# Point mutations in a nanobody designed against a pseudouridine synthase

The target was ribosomal large subunit pseudouridine synthase A from Planctomycetia, from a family of enzymes that convert uridine to pseudouridine in RNA. The site lay mostly on β-strands, including one near each end of the chain. All structures and binding outcomes here were computed rather than measured.

Target sequence: MKFATPQVLYEDNHLLAISKPALLATMGAKEGEPSAAEWAKDYLKRKYDKPGSVYVGVVSRIDAHVTGVLLLARTSKAASRLSEQFRDRSTEKEYSALIPLGAKIRSGKLVDWIRKEDKLRRMVVAPEGAADADNAELEVIGQQRLRQCQRVELRLITGRKHQIRLQLASRGAAILGDRKYGATDRFAPGIALHARRLVFTHPTLKKRLTIEAPLPDSWQDYL

Starting nanobody (VHH) sequence: QVQLVESGGGMVQPGGSLRLSCAASGFTFSYYFMSWVRRAPGKGPEWVSTISLSWGYTYYADSVKGRFTISRDNAKNTLYLQMNSLKPEDTALYYCARGTVATTDLSFIDYWGQGTQVTVSS

A model of the two together, with the target as the first chain:
């Protein structure tokens, strides 16, 4: 399976942020499998001519089909401190998505309870308070009608598996290309969901940083 | 070879307005945060404003909020700063700056222009 080369967005002694391409998992199931984490190890090893193994800490994940900002740690101290920020929701995460012209999504919060459905191998909406379901919240902060689709801007409040994909699809607004959640349009590679913006606190300098990723080339014909 | 060339500075009376421009070349302009930074006589550099890639997010120092407006034209590779209601304390050399992150910490800037002088005096 082919993927475009990740673009480095920001790098220092503690951090590596990339624009992850579609079709590349954040982590592989086994060491040596293609993944953003393995790519980053190879990148750092080559760039700095390192003789031994290179540490890369995964502190958050985005789906293999999703593009955009992926922040990685270059030290265990950074990994620990960044992981804490993602757990306590002190980061700010914004996404852009392309949805069909006919879809109707209101501005403001979208709140659902979601759980894994093993038989379907995807996430599903469950009744409020259902056992094994988690609260899932995001905010629709912008919408723009384009010629072939609509662009929506989203702020994640929680970070559940496939959350944006499911919450949009359950409202008749499946993301372009997202066949697992009911899309029928053509879009490739991956799905039209982009981790556009990440706000976090630098783990050692303690400065608030914002990193953004440019839209991938696959979006150009829709904009 | 990254180049940032500022223009539009000059002498103006208090309460006046100026518009600064920064022509960028040698890189994909739309991929970067762009900032204005100023250095007043006898002082260190002070962050003024930052604009995001193409999303329209803008950030301002408290001292200029409401008076200055940052903007960009990605088709022309140009950054702007509209400065209204100018005060004597706005007198400074104004730099165009490029970065891969948005922050007020100037150590994260990777390229600087040479600056354009703004002088506000009676």
């Amino acid at each position: 399976m082919k993927f475009a080369t990740p673009q480095v967005l920001y790098e220092d002694n503690h951090l590596l942020a990339i624009s992850k391409p579609a079709l590349l998992a954040t982590m592989g199931a086994k060491e040596g499998e293609p993944s953003a984490a393995e790519w980053a190890k190879d990148y750092l090893k080559r760039k700095y001519d390192k003789p031994g193994s290179v540490y890369v800490g995964v502190v958050s994940r985005i789906d293999a089909h999703v593009t955009g900002v992926l922040l990685l740690a270059r030290t265990s101290k950074a990994a620990s401190r960044l992981s804490e920020q993602f757990r306590d929701r002190s980061t700010e995460k914004e996404y852009s998505a392309l949805i069909p012209l006919g879809a109707k999504i209101r501005s403001g919060k979208l709140v659902d309870w979601i759980r894994k459905e093993d038989k379907l191998r995807r996430m599903v909406v469950a009744p409020e308070g259902a056992a094994d379901a988690d609260n899932a919240e995001l905010e629709v902060i912008g919408q723009q009608r384009l010629r072939q689709c609509q662009r929506v801007e989203l702020r994640l409040i929680t970070g559940r598996k496939h959350q944006i994909r499911l919450q949009l699809a359950s409202r008749g607004a499946a993301i372009l290309g997202d066949r697992k959640y009911g899309a029928t349009d053509r879009f490739a590679p991956g799905i039209a969901l982009h981790a556009r913006r990440l706000v976090f606190t630098h783990p050692t300098l303690k400065k608030r940083l914002t990193i953004e990723a440019p839209l991938p080339d696959s979006w150009q014909d829709y904009l | 070879q990254v180049q940032l060339v500022e223009s539009g500075g000059g002498m103006v009376q208090p309460g006046g307005s100026l518009r600064l421009s920064c022509a960028a070349s040698g890189f994909t302009f739309s991929y970067y945060f762009m900032s204005w930074v100023r250095r007043a006589p006898g002082k260190g550099p002070e962050w003024v404003s930052t604009i995001s890639l193409s999303w329209g997010y803008t950030y301002y120092a408290d001292s200029v909020k409401g008076r200055f407006t940052i903007s960009r034209d990605n088709a022309k590779n140009t950054l702007y700063l509209q400065m209204n209601s100018l005060k004597p304390e706005d007198t400074a050399l104004y730099y165009c700056a490029r970065g891969t992150v948005a922050t007020t910490d100037l150590s994260f800037i990777d390229y600087w222009g040479q600056g354009t002088q703004v002088t506000v005096s009676s």

Residues were numbered sequentially along each chain, not by an antibody scheme. Each variant carried one binder mutation and was compared with the running best, initially the starting design.

## 1. Threonine in place of Ala102

Ala102, in the binder's CDR3 loop, formed a backbone-to-backbone hydrogen bond with target Thr210. With threonine, the interface was predicted to be less stable. No reliable pose emerged, but a β-branched side chain, which forks next to the backbone, may have crowded this pairing.

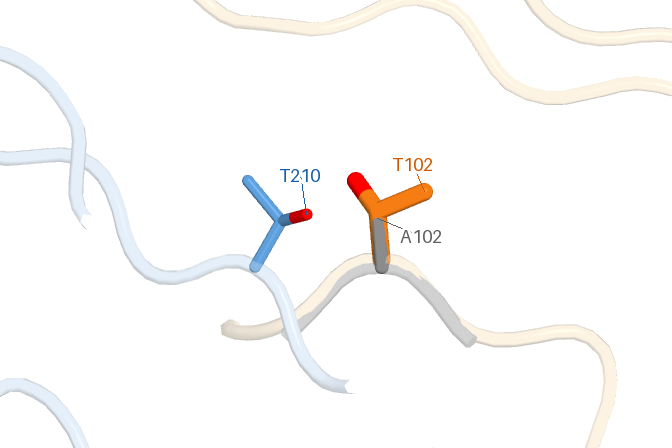
Threonine (orange) in place of Ala102 (gray), with target Thr210 (blue). Here and below, any dashes link polar atoms that lie close in one sampled model; only those that persist from model to model count as bonds in the text.

## 2. Leucine in place of Phe108

Phe108 in CDR3 rested against target Tyr10, Leu205 and Leu209. The computed verdict on leucine was that it made little difference, and it was not kept. Leucine only grazed Tyr10 and Leu209, and binder Tyr31 lost contact with target Gln7. These losses did not explain the unchanged outcome.

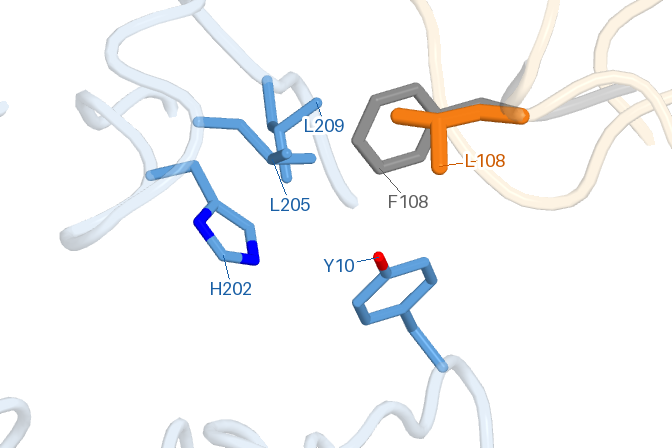
Leucine in place of Phe108, with target Tyr10, His202, Leu205 and Leu209.

## 3. Valine in place of Ala102

Valine added two methyl groups to the residue paired with target Thr210. For predicted binding, the mutation was detrimental. The variant could not be placed with confidence. Valine has threonine's shape without its hydroxyl, which suggested that branching mattered more than polarity.

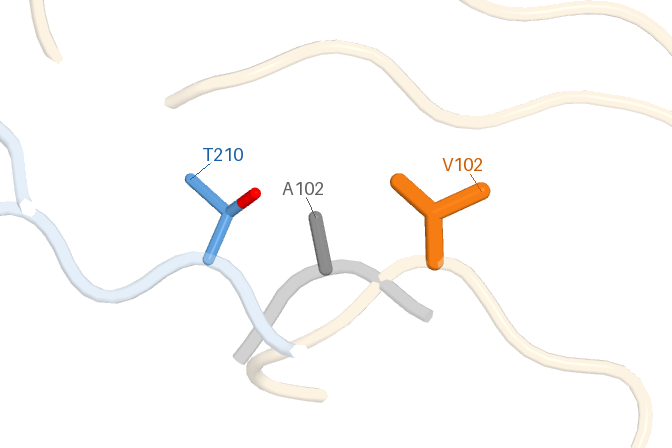
Valine in place of Ala102, laid onto the earlier design's pose, with target Thr210.

## 4. Histidine in place of Leu53

Leu53 in CDR2 made a backbone hydrogen bond to target Glu212 and lay against Glu212, Ala213 and Pro214. With histidine, predicted binding went down. The pose was uncertain, but a flat, polar ring may have suited the nonpolar alanine and proline less well than leucine did.

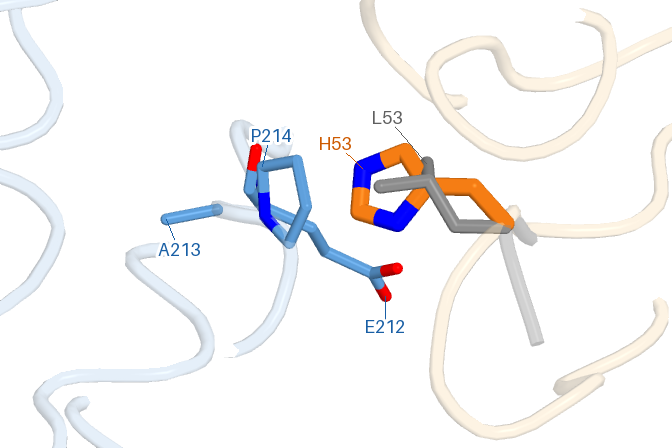
Histidine in place of Leu53, laid onto the earlier design's pose, with target Glu212, Ala213 and Pro214.

## 5. Asparagine in place of Ala102

Asparagine set an amide side chain beside the backbone bond to target Thr210. The modelled interface was about as stable as before, and alanine was retained. The backbone bond persisted, and binder Ser54 gained a hydrogen bond to target Arg196. Asparagine is unbranched at its β-carbon, which may explain why its bulk was tolerated.

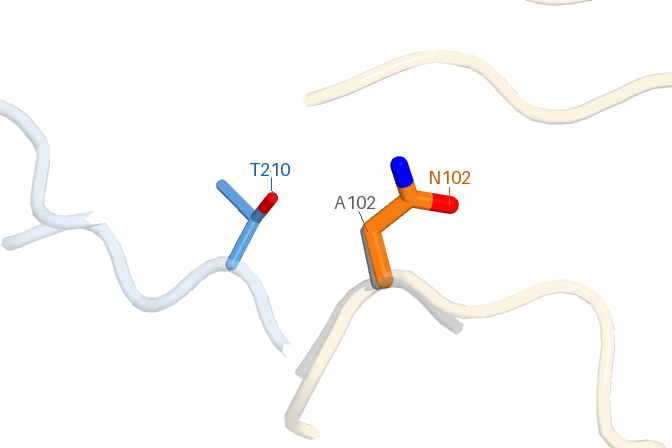
Asparagine in place of Ala102, with target Thr210.

## 6. Tryptophan in place of Asp105

Asp105 in CDR3 lay against target Lys207. The tryptophan mutation was judged detrimental to predicted binding. No dependable pose was found. Removing a negative charge beside the lysine, adding a bulky ring, or both could have been responsible.

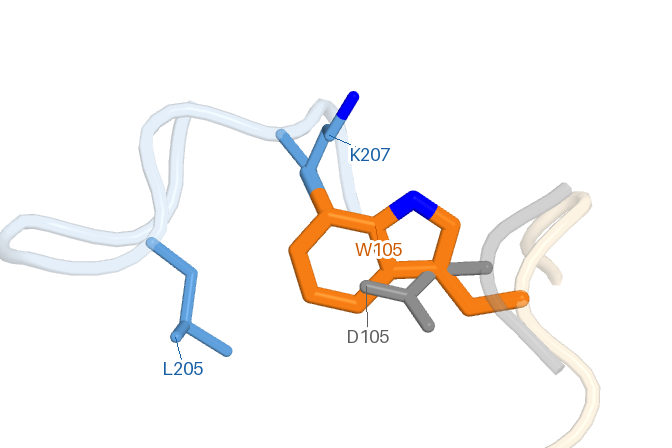
Tryptophan in place of Asp105, with target Leu205 and Lys207.

## 7. Glycine in place of Ala102

Glycine removed the methyl group beside the backbone bond to target Thr210. For predicted binding, this was strongly beneficial, and the variant became the running best. The bond remained, while binder Val101 lost contact with target Ile211, so the contacts did not account for the gain. Glycine may have relieved crowding or allowed a backbone conformation unfavorable to the other residues tried.

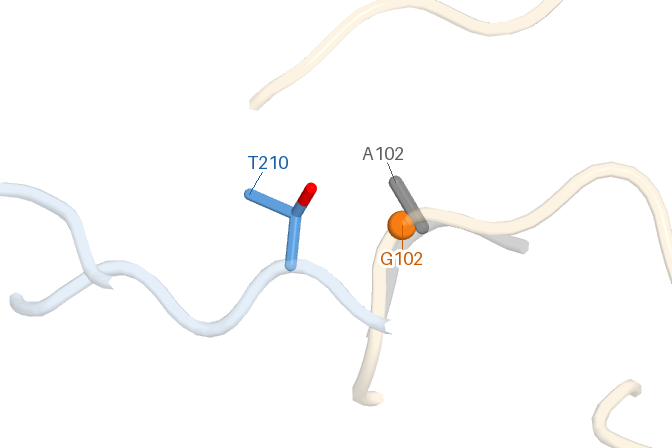
Glycine in place of Ala102, with target Thr210.

## 8. Arginine in place of Thr100

In the Gly102 design, Thr100 of CDR3 only brushed target Leu9 and Tyr10. With arginine, predicted binding went up, and this variant, carrying both mutations, became the running best. Arg100 lay against Leu9 and hydrogen-bonded to its backbone. Threonine had made such a bond in the starting design, and the longer side chain probably supplied the reach to recover it.

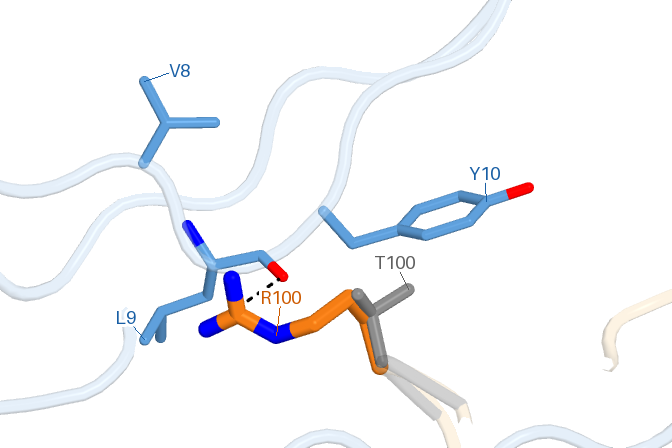
Arginine in place of Thr100, with target Val8, Leu9 and Tyr10.

## 9. Phenylalanine in place of Tyr31

Tyr31 in CDR1 sat against target Pro214. With phenylalanine, the interface was expected to be about equally stable, and tyrosine stayed. The new ring kept the proline contact, suggesting that the hydroxyl contributed little.

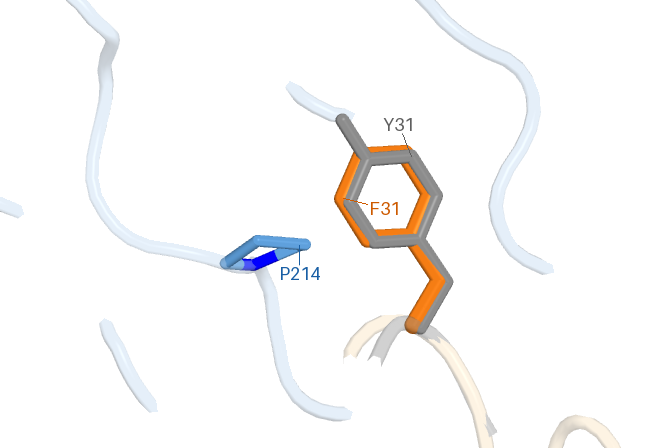
Phenylalanine in place of Tyr31, with target Pro214.

## 10. Isoleucine in place of Arg100

Arg100 touched target Leu9 and bonded to its backbone. The computed verdict on isoleucine was unfavorable. It leaned on target Tyr10 instead, and this nonpolar contact apparently could not make up for losing the interactions with Leu9.

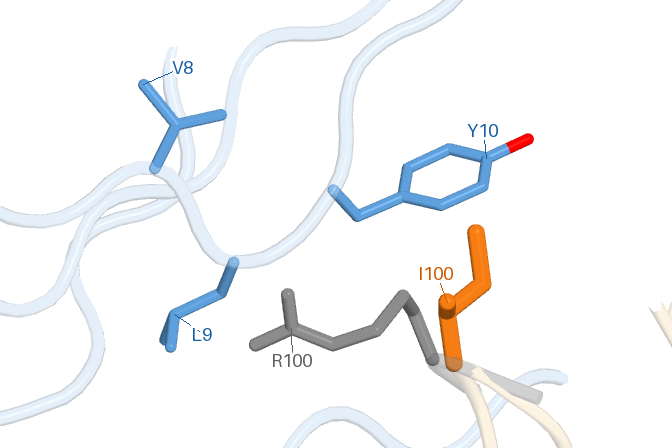
Isoleucine in place of Arg100, with target Val8, Leu9 and Tyr10.

## 11. Lysine in place of Trp55

Trp55 in CDR2, initially against target Arg196, lay on target Arg151 and Glu153 in the running best. For predicted binding, lysine was strongly detrimental. No pose could be assigned reliably. Loss of the broad indole surface was a plausible cause, perhaps compounded by repulsion from Arg151.

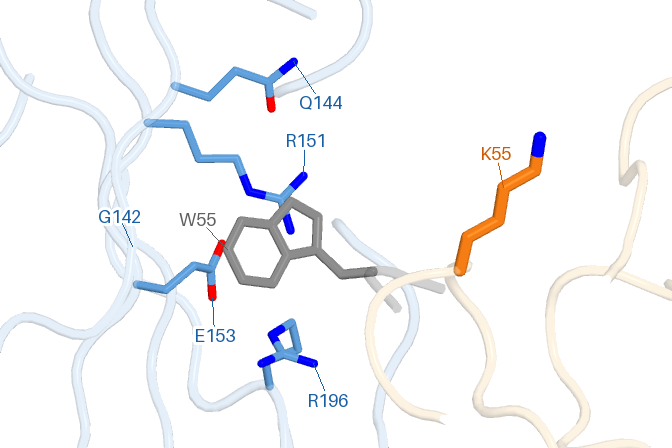
Lysine in place of Trp55, laid onto the earlier design's pose, with target residues including Arg151, Glu153 and Arg196.

## 12. Tyrosine in place of Arg100

This mutation put an aromatic ring where arginine had bonded to the backbone of target Leu9. Predicted binding went down. Tyrosine made only glancing contact with target Leu9 and Tyr10. Although its hydroxyl can donate a hydrogen bond, the rigid ring probably could not position it as arginine's flexible chain positioned its donors.

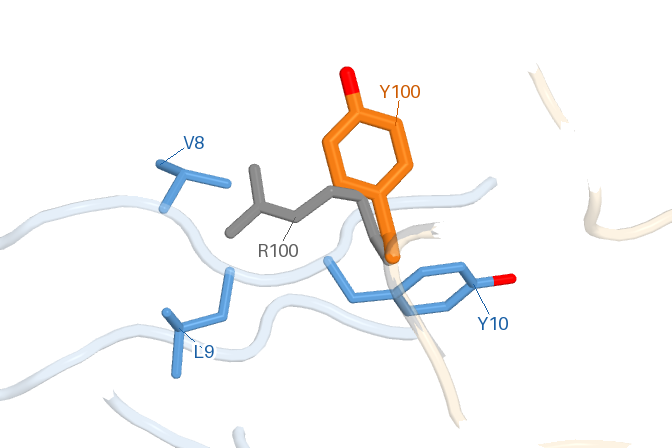
Tyrosine in place of Arg100, with target Val8, Leu9 and Tyr10.

## 13. Tyrosine in place of Phe33

Phe33 in CDR1 lay across target Thr210 and Glu212. With tyrosine, the modelled interface was much less stable. Tyrosine kept both contacts and added a hydrogen bond to the Thr210 backbone, so the contacts alone did not explain the loss. The hydroxyl may have been costly to bury, or may have disturbed the pairing of binder Gly102 with that same residue.

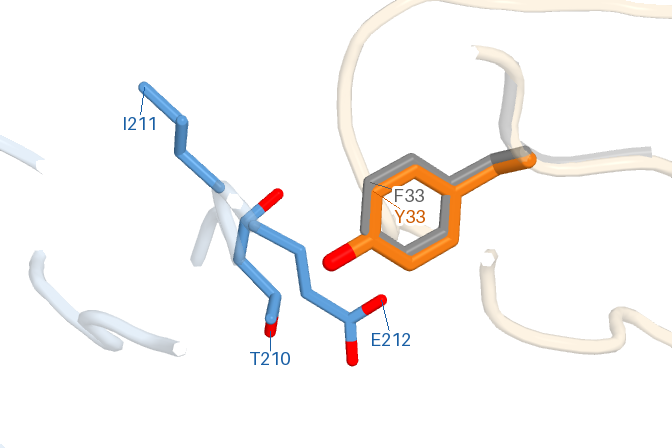
Tyrosine in place of Phe33, with target Thr210, Ile211 and Glu212.

## 14. Lysine in place of Tyr57

Tyr57 in CDR2 hydrogen-bonded to target Glu94 and rested against both it and target Arg197. The lysine mutation was computed to be inconsequential and was not kept. Lysine formed a salt bridge with Glu94 but also lay against the positively charged Arg197, so attraction and repulsion may have cancelled.

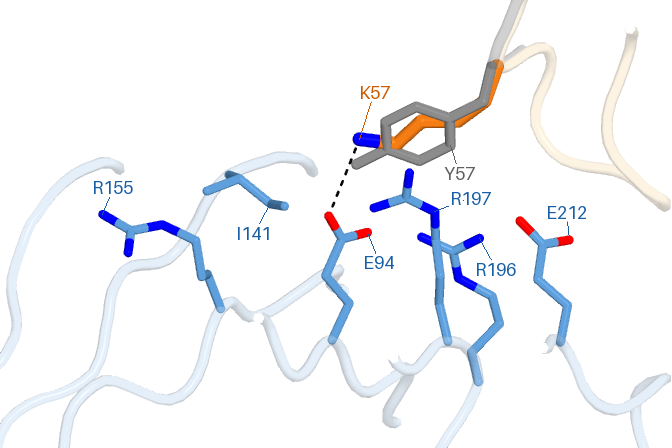
Lysine in place of Tyr57, with target residues including Glu94 and Arg197.

## Final design and preferences of the site

The best design was variant 8, with glycine in place of Ala102 and arginine in place of Thr100. It was predicted to bind far better than the starting design, and its interface was modelled with moderate confidence.

Final sequence: QVQLVESGGGMVQPGGSLRLSCAASGFTFSYYFMSWVRRAPGKGPEWVSTISLSWGYTYYADSVKGRFTISRDNAKNTLYLQMNSLKPEDTALYYCARGRVGTTDLSFIDYWGQGTQVTVSS

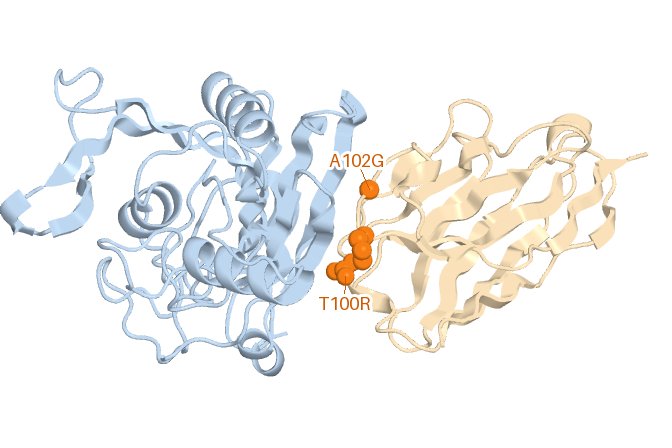
The final complex, with the target in pale blue, the binder in pale orange and the side chains that differ from the start as orange spheres.

The predictions favored a CDR3 that engaged the target's backbone: glycine at binder position 102, paired with Thr210, and a long, flexible hydrogen-bond donor, arginine, at position 100, reaching Leu9. They also favored keeping the binder's hydrophobic Phe33 on target Thr210 and Glu212, aliphatic Leu53 by Pro214, broad aromatic Trp55 over Arg151 and Glu153, and acidic Asp105, which formed a salt bridge with Lys207 in the final model. Binder positions 31, 57 and 108 each tolerated the one mutation tried.

The predictions disfavored β-branched residues at binder position 102, isoleucine or tyrosine instead of arginine at 100, histidine at 53 and tryptophan at 105. They weighed most heavily against lysine at 55 and tyrosine at 33, where even an added hydrogen bond accompanied a much poorer design.